# Fitting a minibinder to a flavin-dependent oxidoreductase

A tryptophan presents its broad indole ring from a helix of our target, a flavin-dependent oxidoreductase from Actinomycetes. The site around it includes loops, further helices and a strand edge. All structures and binding effects here were computed, not measured, and may be mistaken.

Target sequence: MRDSGPSLLVGTVGPKTVRSAAAWADGMAGTTLDLDVDKQNELFDVARQAWAEAGKPKPHLATSFWFALGPQESARAQVHTHLRRYINWVPAEFVDAMAPTTGWAGSEDELAATLRGFAAIGTDEIHLIPTSSDLGQLRAVADVVKEVA

Starting 94-residue minibinder: MSKDSLKSLFSDVDEKVNDSLYDIGLDEKQYREILDDPNALPDILEKIEKKLLKEGESEKEVFFVIFLIFLKFQPFISTNNKKNPFIIRVKFNR

Here is the predicted structure of the unmutated complex.
């Protein structure tokens, strides 16, 4: 064991992989694509049980999602544009089909509510991934984070 | 493709995504290699792709499995390699 080494979190894929990682990982991470908090918690429960059965301390439970602040129409379009650029090697048909429900779009108050929802299921950490370099959005999100964390 | 069709496709391949990572025996060493070198993930994806094609899975399903694994790992890899300094970390104190 390395005292100064980084925590090792397994990517969020499915229950088999999460269970097998209990032997060597400190927790889980990855991306929630559709922001289904209940589905995410089901996978977190698999991890909680697997770590407990392995005799280990409770796992670090992390996740991530892309975000855009703003009115629904423009924020949703911002996420869509980002995904087309970010995964430009994927056929456009698939990107266009997934983009309407992938990532988070909304107001500051709605983001706070979303973050509190993840907190309520025992999430230890969320990585918020911007879909724009707009410093105004980044500052606004930082303020929301200060409010809820 | 509609969002309902996409969710159905996700459900149809979710077990295969999980099984593919389990079957290659992903361990601590391989995982640390992925964290240290983002180019290590394409090599693992290629192994999974070849295995699934040899098992007779359709090319469409194989592509979608590889695509979903890539997406699930990308934010995690970016965060750990600090390639996106604008990622905002939210730590809940409980």
């Amino acid at each position: 064991m390395r005292d100064s080494g980084p925590s090792l979190l397994v990517g969020t894929v499915g229950p088999k992989t999460v269970r097998s990682a209990a032997a060597w990982a400190d927790g889980m991470a990855g991306t929630t694509l559709d922001l289904d908090v209940d589905k995410q918690n089901e996978l977190f429960d698999v991890a909680r049980q697997a770590w407990a059965e392995a005799g280990k301390p409770k796992p670090h439970l992390a996740t991530s999602f892309w975000f855009a602040l703003g009115p629904q129409e423009s924020a949703r379009a911002q996420v869509h544009t980002h995904l087309r650029r970010y995964i430009n090697w994927v056929p456009a048909e698939f990107v266009d089909a997934m983009a309407p429900t992938t990532g988070w779009a909304g107001s500051e108050d709605e983001l706070a509510a979303t973050l509190r929802g993840f907190a309520a299921i025992g999430t230890d950490e969320i990585h918020l991934i911007p879909t724009s370099s707009d410093l105004g959005q980044l500052r606004a999100v930082a303020d929301v984070v200060k409010e809820v964390a | 493709m509609s969002k309902d069709s996409l969710k159905s496709l996700f459900s149809d391949v979710d077990e295969k995504v999980n099984d593919s990572l389990y079957d290659i025996g992903l361990d601590e060493k391989q995982y640390r290699e992925i964290l240290d070198d983002p180019n290590a993930l394409p090599d693992i994806l290629e192994k999974i792709e070849k295995k699934l094609l040899k098992e007779g899975e359709s090319e469409k399903e194989v592509f979608f499995v590889i695509f979903l694994i890539f997406l699930k790992f990308q934010p995690f890899i970016s965060t750990n390699n600090k390639k996106n300094p604008f990622i905002i970390r939210v730590k809940f104190n409980r």

Substitutions always refer to the binder, and target residues are labelled as such. Each mutant was built on and compared with the baseline, the best design up to that point.

## E55D, I87L and R94H

This mutant's predicted binding was weaker than the baseline's. R94 had formed a salt bridge with target D124, I87 had rested on target H127, and E55 had no stable partner. Histidine is mostly uncharged and would probably give up that bridge, but without a reliable model of the complex, the cause stayed open.

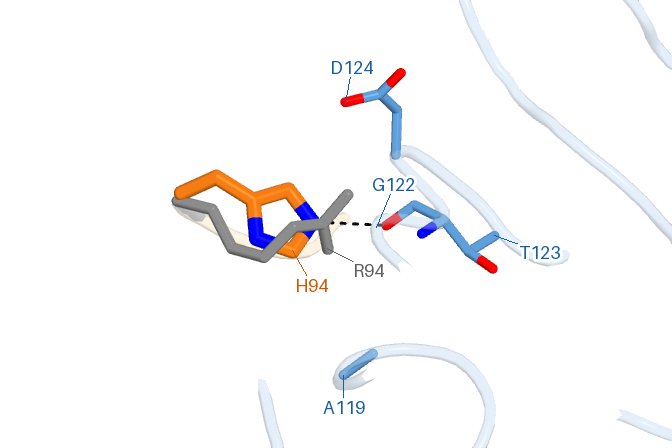
R94H near target A119, G122, T123 and D124, with the old side chain gray, the new one orange and target residues blue. The close-ups each come from a single predicted structure, whose polar contacts are dashed; the text counts only contacts that most of the models share.

## M1V, L6V, E28F and R89T

In silico, this set looked like a downgrade, and it yielded no dependable pose. M1 and L6 had leaned on target A97, and E28 on target L8 and W24. R89, on the binder's strand, had paired with target E125, a salt bridge that threonine cannot make.

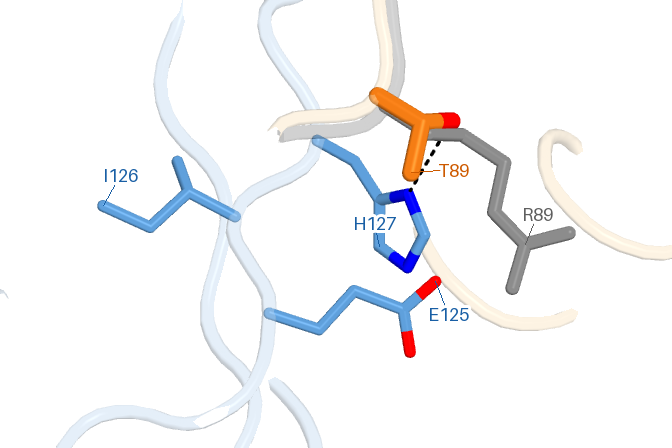
R89T beside target E125, I126 and H127.

## D14N, V17I and E28L

The mutant was predicted to underperform the baseline. D14 and V17, on the first helix, had only grazed target V13. Leucine might seem a natural partner for target L8 and W24, but no convincing complex emerged to support that idea.

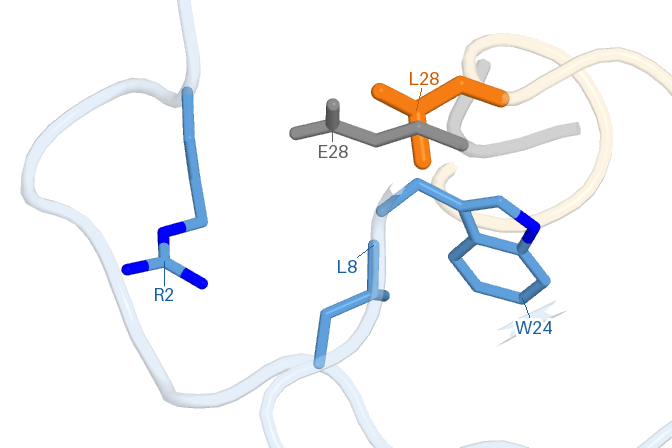
E28L near target R2, L8 and W24.

## E28R and F67Y

Computed binding was weaker for this pair, with the pose uncertain. F67, on the fourth helix, had sat against target I87, V90 and M98, a greasy patch that may poorly accommodate a hydroxyl. The charge reversal beside target W24 could equally have mattered.

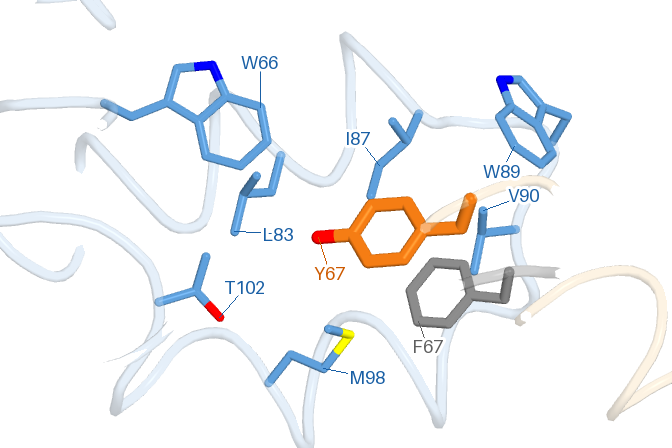
F67Y among target residues including I87, V90 and M98.

## K72R, Q74A, F76V and F86D

The calculation made this mutant a wash. Q74A removed a hydrogen bond to target Y86, and F76V traded target L9 and A29 for G11. K72R left target V13 and F86D left target L138, each retaining only light contacts elsewhere. The old contacts were apparently dispensable in this combination.

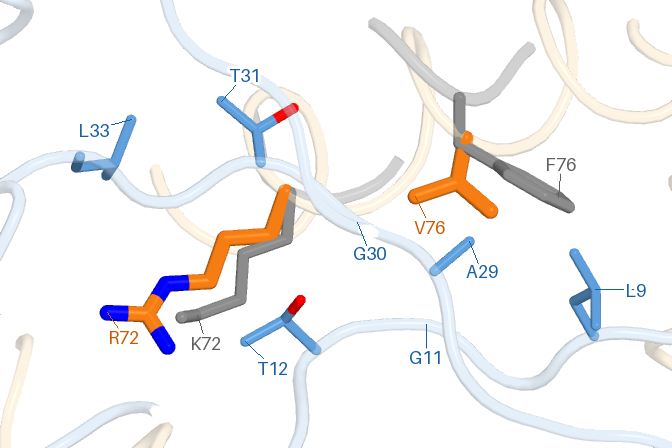
K72R and F76V near target L9, G11, T12, A29 and T31.

## S5E, E59L, P75R and R94H

Modelled binding outperformed the baseline, and all four substitutions were carried forward. P75R moved from target T31 and I129 onto W66, and removing a proline may have steadied the fourth helix. H94 exchanged the salt bridge to target D124 for packing on target A119 and a hydrogen bond to the target T123 backbone, so that bridge was not essential.

Positions 5 and 59 made no lasting contact. Nearby, binder N80 gained a hydrogen bond to the backbone of target L9. No single substitution could be credited.

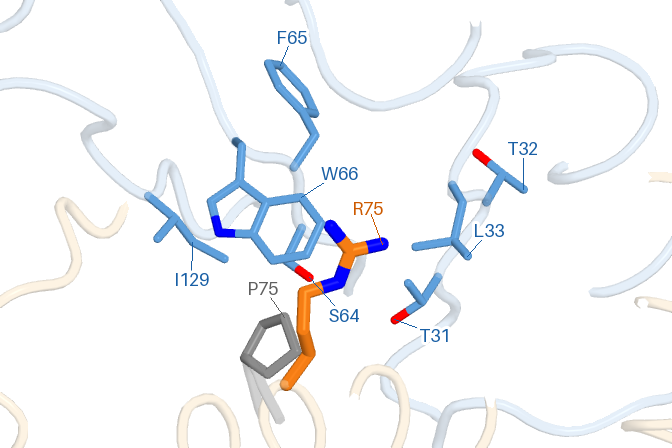
P75R among target T31, S64, W66 and I129.

## N18M, K82E and V90M

Predicted binding was far weaker, and no trustworthy pose was found. N18 had touched target G14, while K82 had no regular partner. V90 had made a backbone hydrogen bond with target I126 and nestled against target I126, L128 and V145. A longer methionine may have crowded this strand pairing.

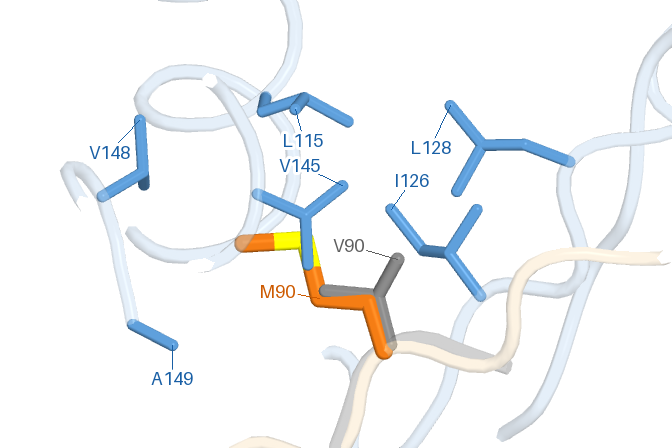
V90M among target residues including I126, L128 and V145.

## N18I, L35I and F76L

This trio looked like a major downgrade in silico. N18 had met target G14, F76 had packed against target L8, and L35 had brushed that same leucine. Reshaping two neighbours of target L8 may have hurt, though the mutant could not be placed reliably.

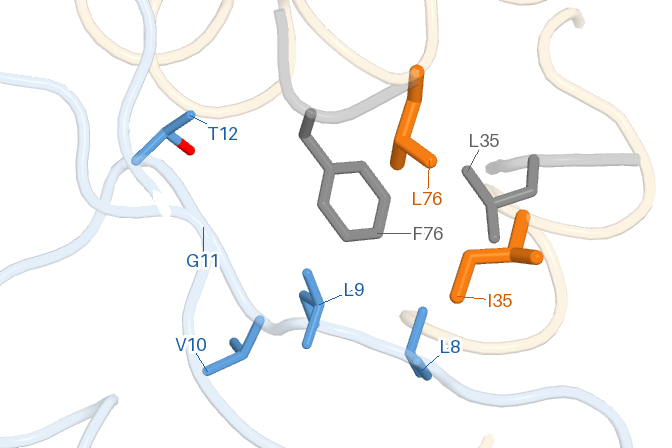
F76L and L35I beside target L8 to T12, with the mutant overlaid on the earlier design's pose.

## Y31Q and F70H

The mutant fell far short of the baseline in the prediction and had no well-defined pose. Y31 had lain against target V10 and W24, and F70 against target W89. Both replacements were smaller and more polar, plausibly leaving the two tryptophans less well covered.

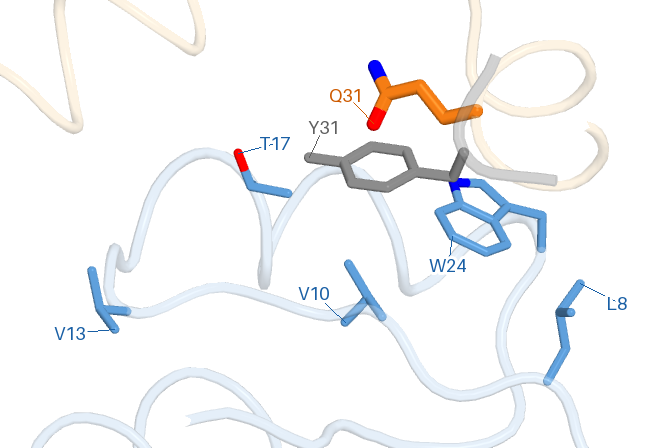
Y31Q near target V10, V13 and W24.

## F10W, F64P, F70L and N80L

Computed binding was much weaker, with no credible complex. F10, F64 and F70 had contacted target M98, F94 and W89, respectively. Proline could disrupt the fourth helix, and leucine could not reproduce N80's side-chain hydrogen bonding, so there were several possible causes.

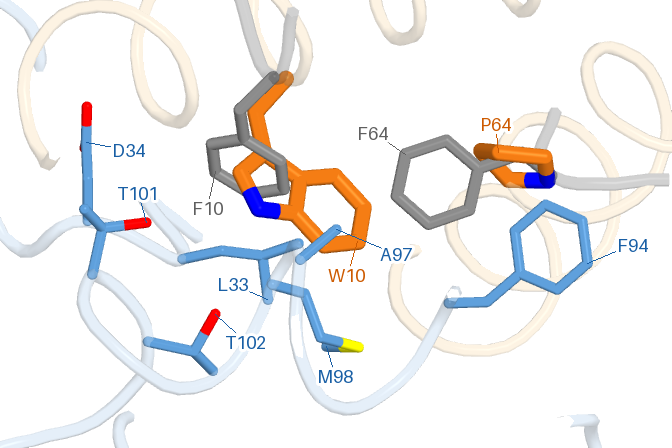
F10W and F64P near target F94, A97 and M98, with the mutant superposed on the earlier design's pose.

## F67L and I87E

The model rated this pair an upgrade, and both substitutions joined the baseline. L67 kept target I87 and V90 but lost M98, suggesting that this patch did not need an aromatic ring. E87 shifted from target H127 to I129, and binder R89 recovered its salt bridge with target E125, which may have helped.

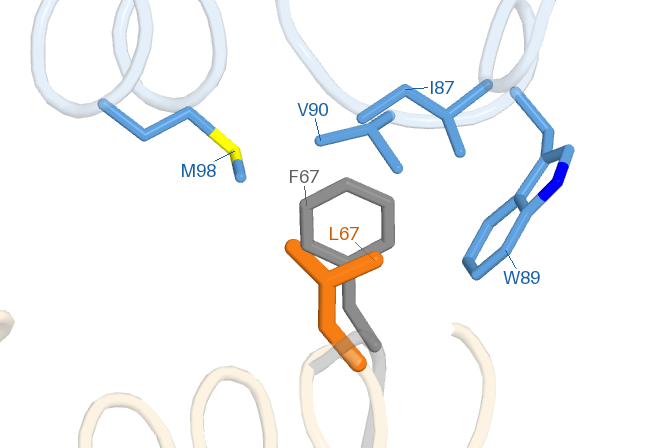
F67L against target I87, W89, V90 and M98.

## F10Q, K72S, F73W and V90S

Predicted binding paralleled the baseline, which was retained. Q10 gave up target M98 and W73 lost a faint contact with target T12, while S72 gained a hydrogen bond to that threonine's backbone. S90 packed less than valine but preserved the backbone bond to target I126. Strand pairing may therefore have mattered more than filling the pocket.

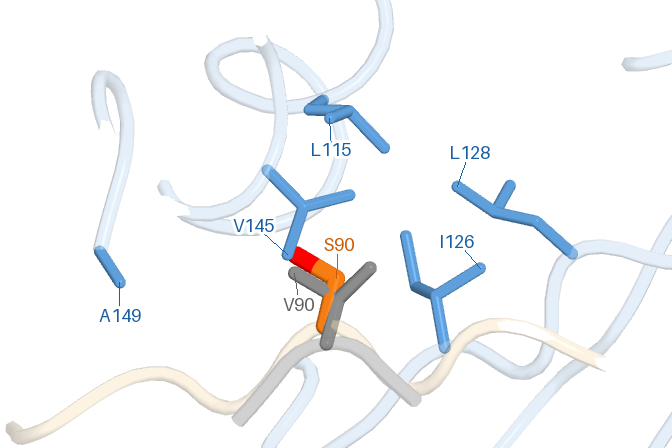
V90S beside target I126, L128 and V145.

## F73L, F76L and N80S

This mutant's modelled binding was far weaker. F76 had spread over target L8, L9 and V10, whereas leucine only skimmed that loop. S80 lost the hydrogen bond to target L9, and L73 lost a slight contact with target T12. Since valine at 76 had been tolerated in another combination, loosening positions 76 and 80 together seemed likelier to explain the drop than losing the ring alone.

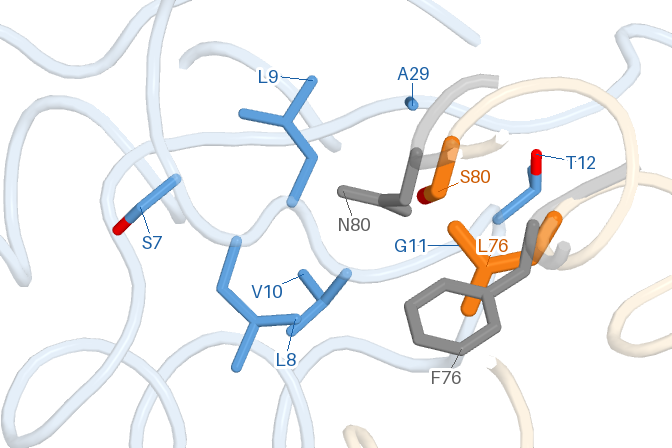
F76L and N80S along target S7 to T12 and A29.

## E28R, R75M and N80D

The calculation showed a downgrade. R28 swapped a salt bridge with target R2 for one with target D26 and added hydrogen bonds to the target backbone. However, M75 lost arginine's hydrogen bond to target S64, and D80, lacking an amide donor, lost the one to target L9. Those losses may have outweighed the gains.

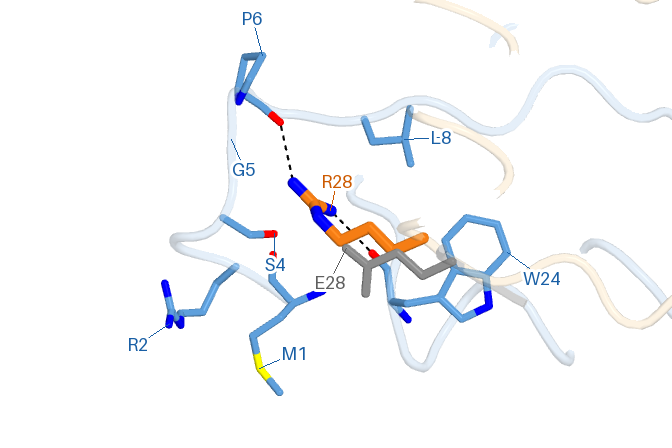
E28R near target R2, P6, L8 and W24.

## D4N, P42R and K60A

The mutant was predicted to outperform the baseline and replaced it. K60 had made no lasting contact, but A60 packed against target F94, perhaps because a small nonpolar side chain let the ring approach. Positions 4 and 42 stayed clear of the target, although indirect effects on charge or helix stability were possible.

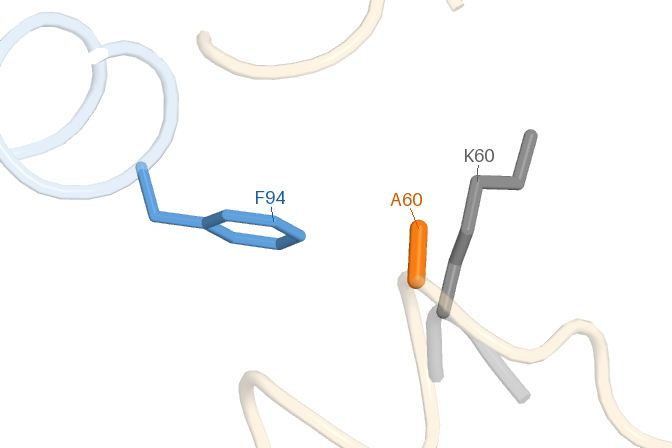
K60A beside target F94.

## F10M, D19N, D27T and R32K

Computed binding was far weaker for this set. K32 still touched target L8 but lost arginine's hydrogen bond to the target P6 backbone. M10 kept target M98 and added A97, while positions 19 and 27 made marginal contacts at most. Binder L6 and K7 also lost their hold on target E93, F94 and A97, so the damage may have been distributed.

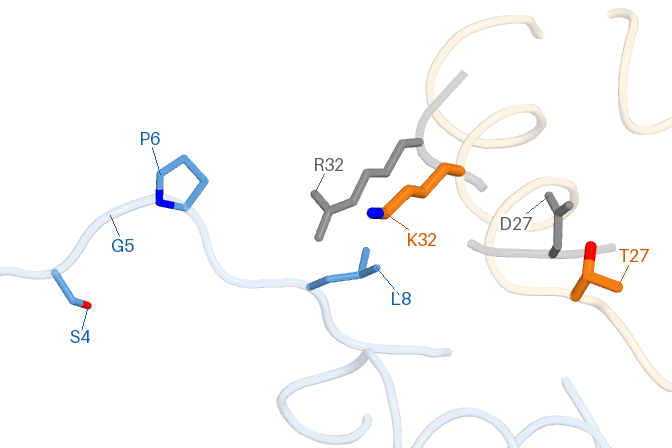
R32K and D27T near target S4, G5, P6 and L8.

## E28W and T79V

In silico, this pair was a large step down. W28 stayed on target W24 but lost glutamate's hydrogen bond to target S4. V79 kept target A29 and added H127. Binder N18, R32 and K72 all lost hydrogen bonds to the target backbone, and the extra hydrophobic surface apparently did not compensate.

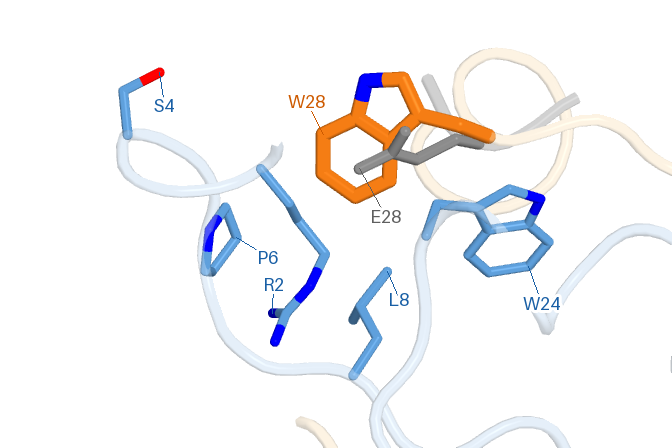
E28W among target R2, S4, P6, L8 and W24.

## Y22F and N80A

Predicted binding lagged far behind the baseline. F22 packed on target K16 as tyrosine had, whereas A80 lost both the packing on target L8 and L9 and the hydrogen bond to the latter. Binder R32 and R75 lost hydrogen bonds too. N80A was the likelier cause, though it was not tested alone.

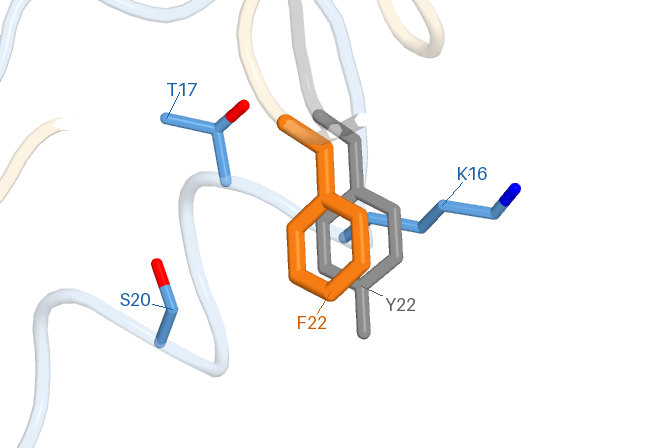
Y22F near target K16, T17 and S20.

## What this target wants from a binder

The best design came from the D4N, P42R and K60A mutant, which also carried S5E, E59L, F67L, P75R, I87E and R94H. It was predicted to bind far better than the starting design, with a confidently modelled interface.

Final sequence: MSKNELKSLFSDVDEKVNDSLYDIGLDEKQYREILDDPNALRDILEKIEKKLLKEGESLAEVFFVILLIFLKFQRFISTNNKKNPFEIRVKFNH

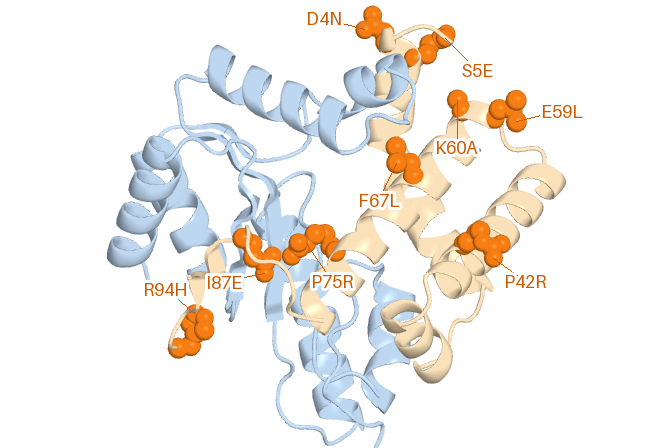
The final complex, with the target pale blue, the binder pale orange and side chains that differ from the start as orange spheres.

The predictions favored nonpolar cover for the target's aromatic rings: binder Y31 on target W24, binder F70 on target W89, and binder A60, F63 and F64 around target F94. Leucine sufficed at binder position 67.

They also favored specific polar partners for the target's N-terminal stretch: binder E28 for target S4, binder R32 for the target P6 backbone, and binder N80, supported by F76, for the target L9 backbone. Deeper in the site, binder R75 reached target S64. Every mutant that replaced E28 or N80 fared worse, although each carried other substitutions.

At the strand edge, the models favored backbone pairing through binder I88, V90 and F92, with a compact side chain at 90 and binder R89 opposite target E125. They argued against added bulk at 90, proline at 64, polar replacements for Y31 and F70, and trading the hydrogen bonds at 28, 32 and 80 for packing alone.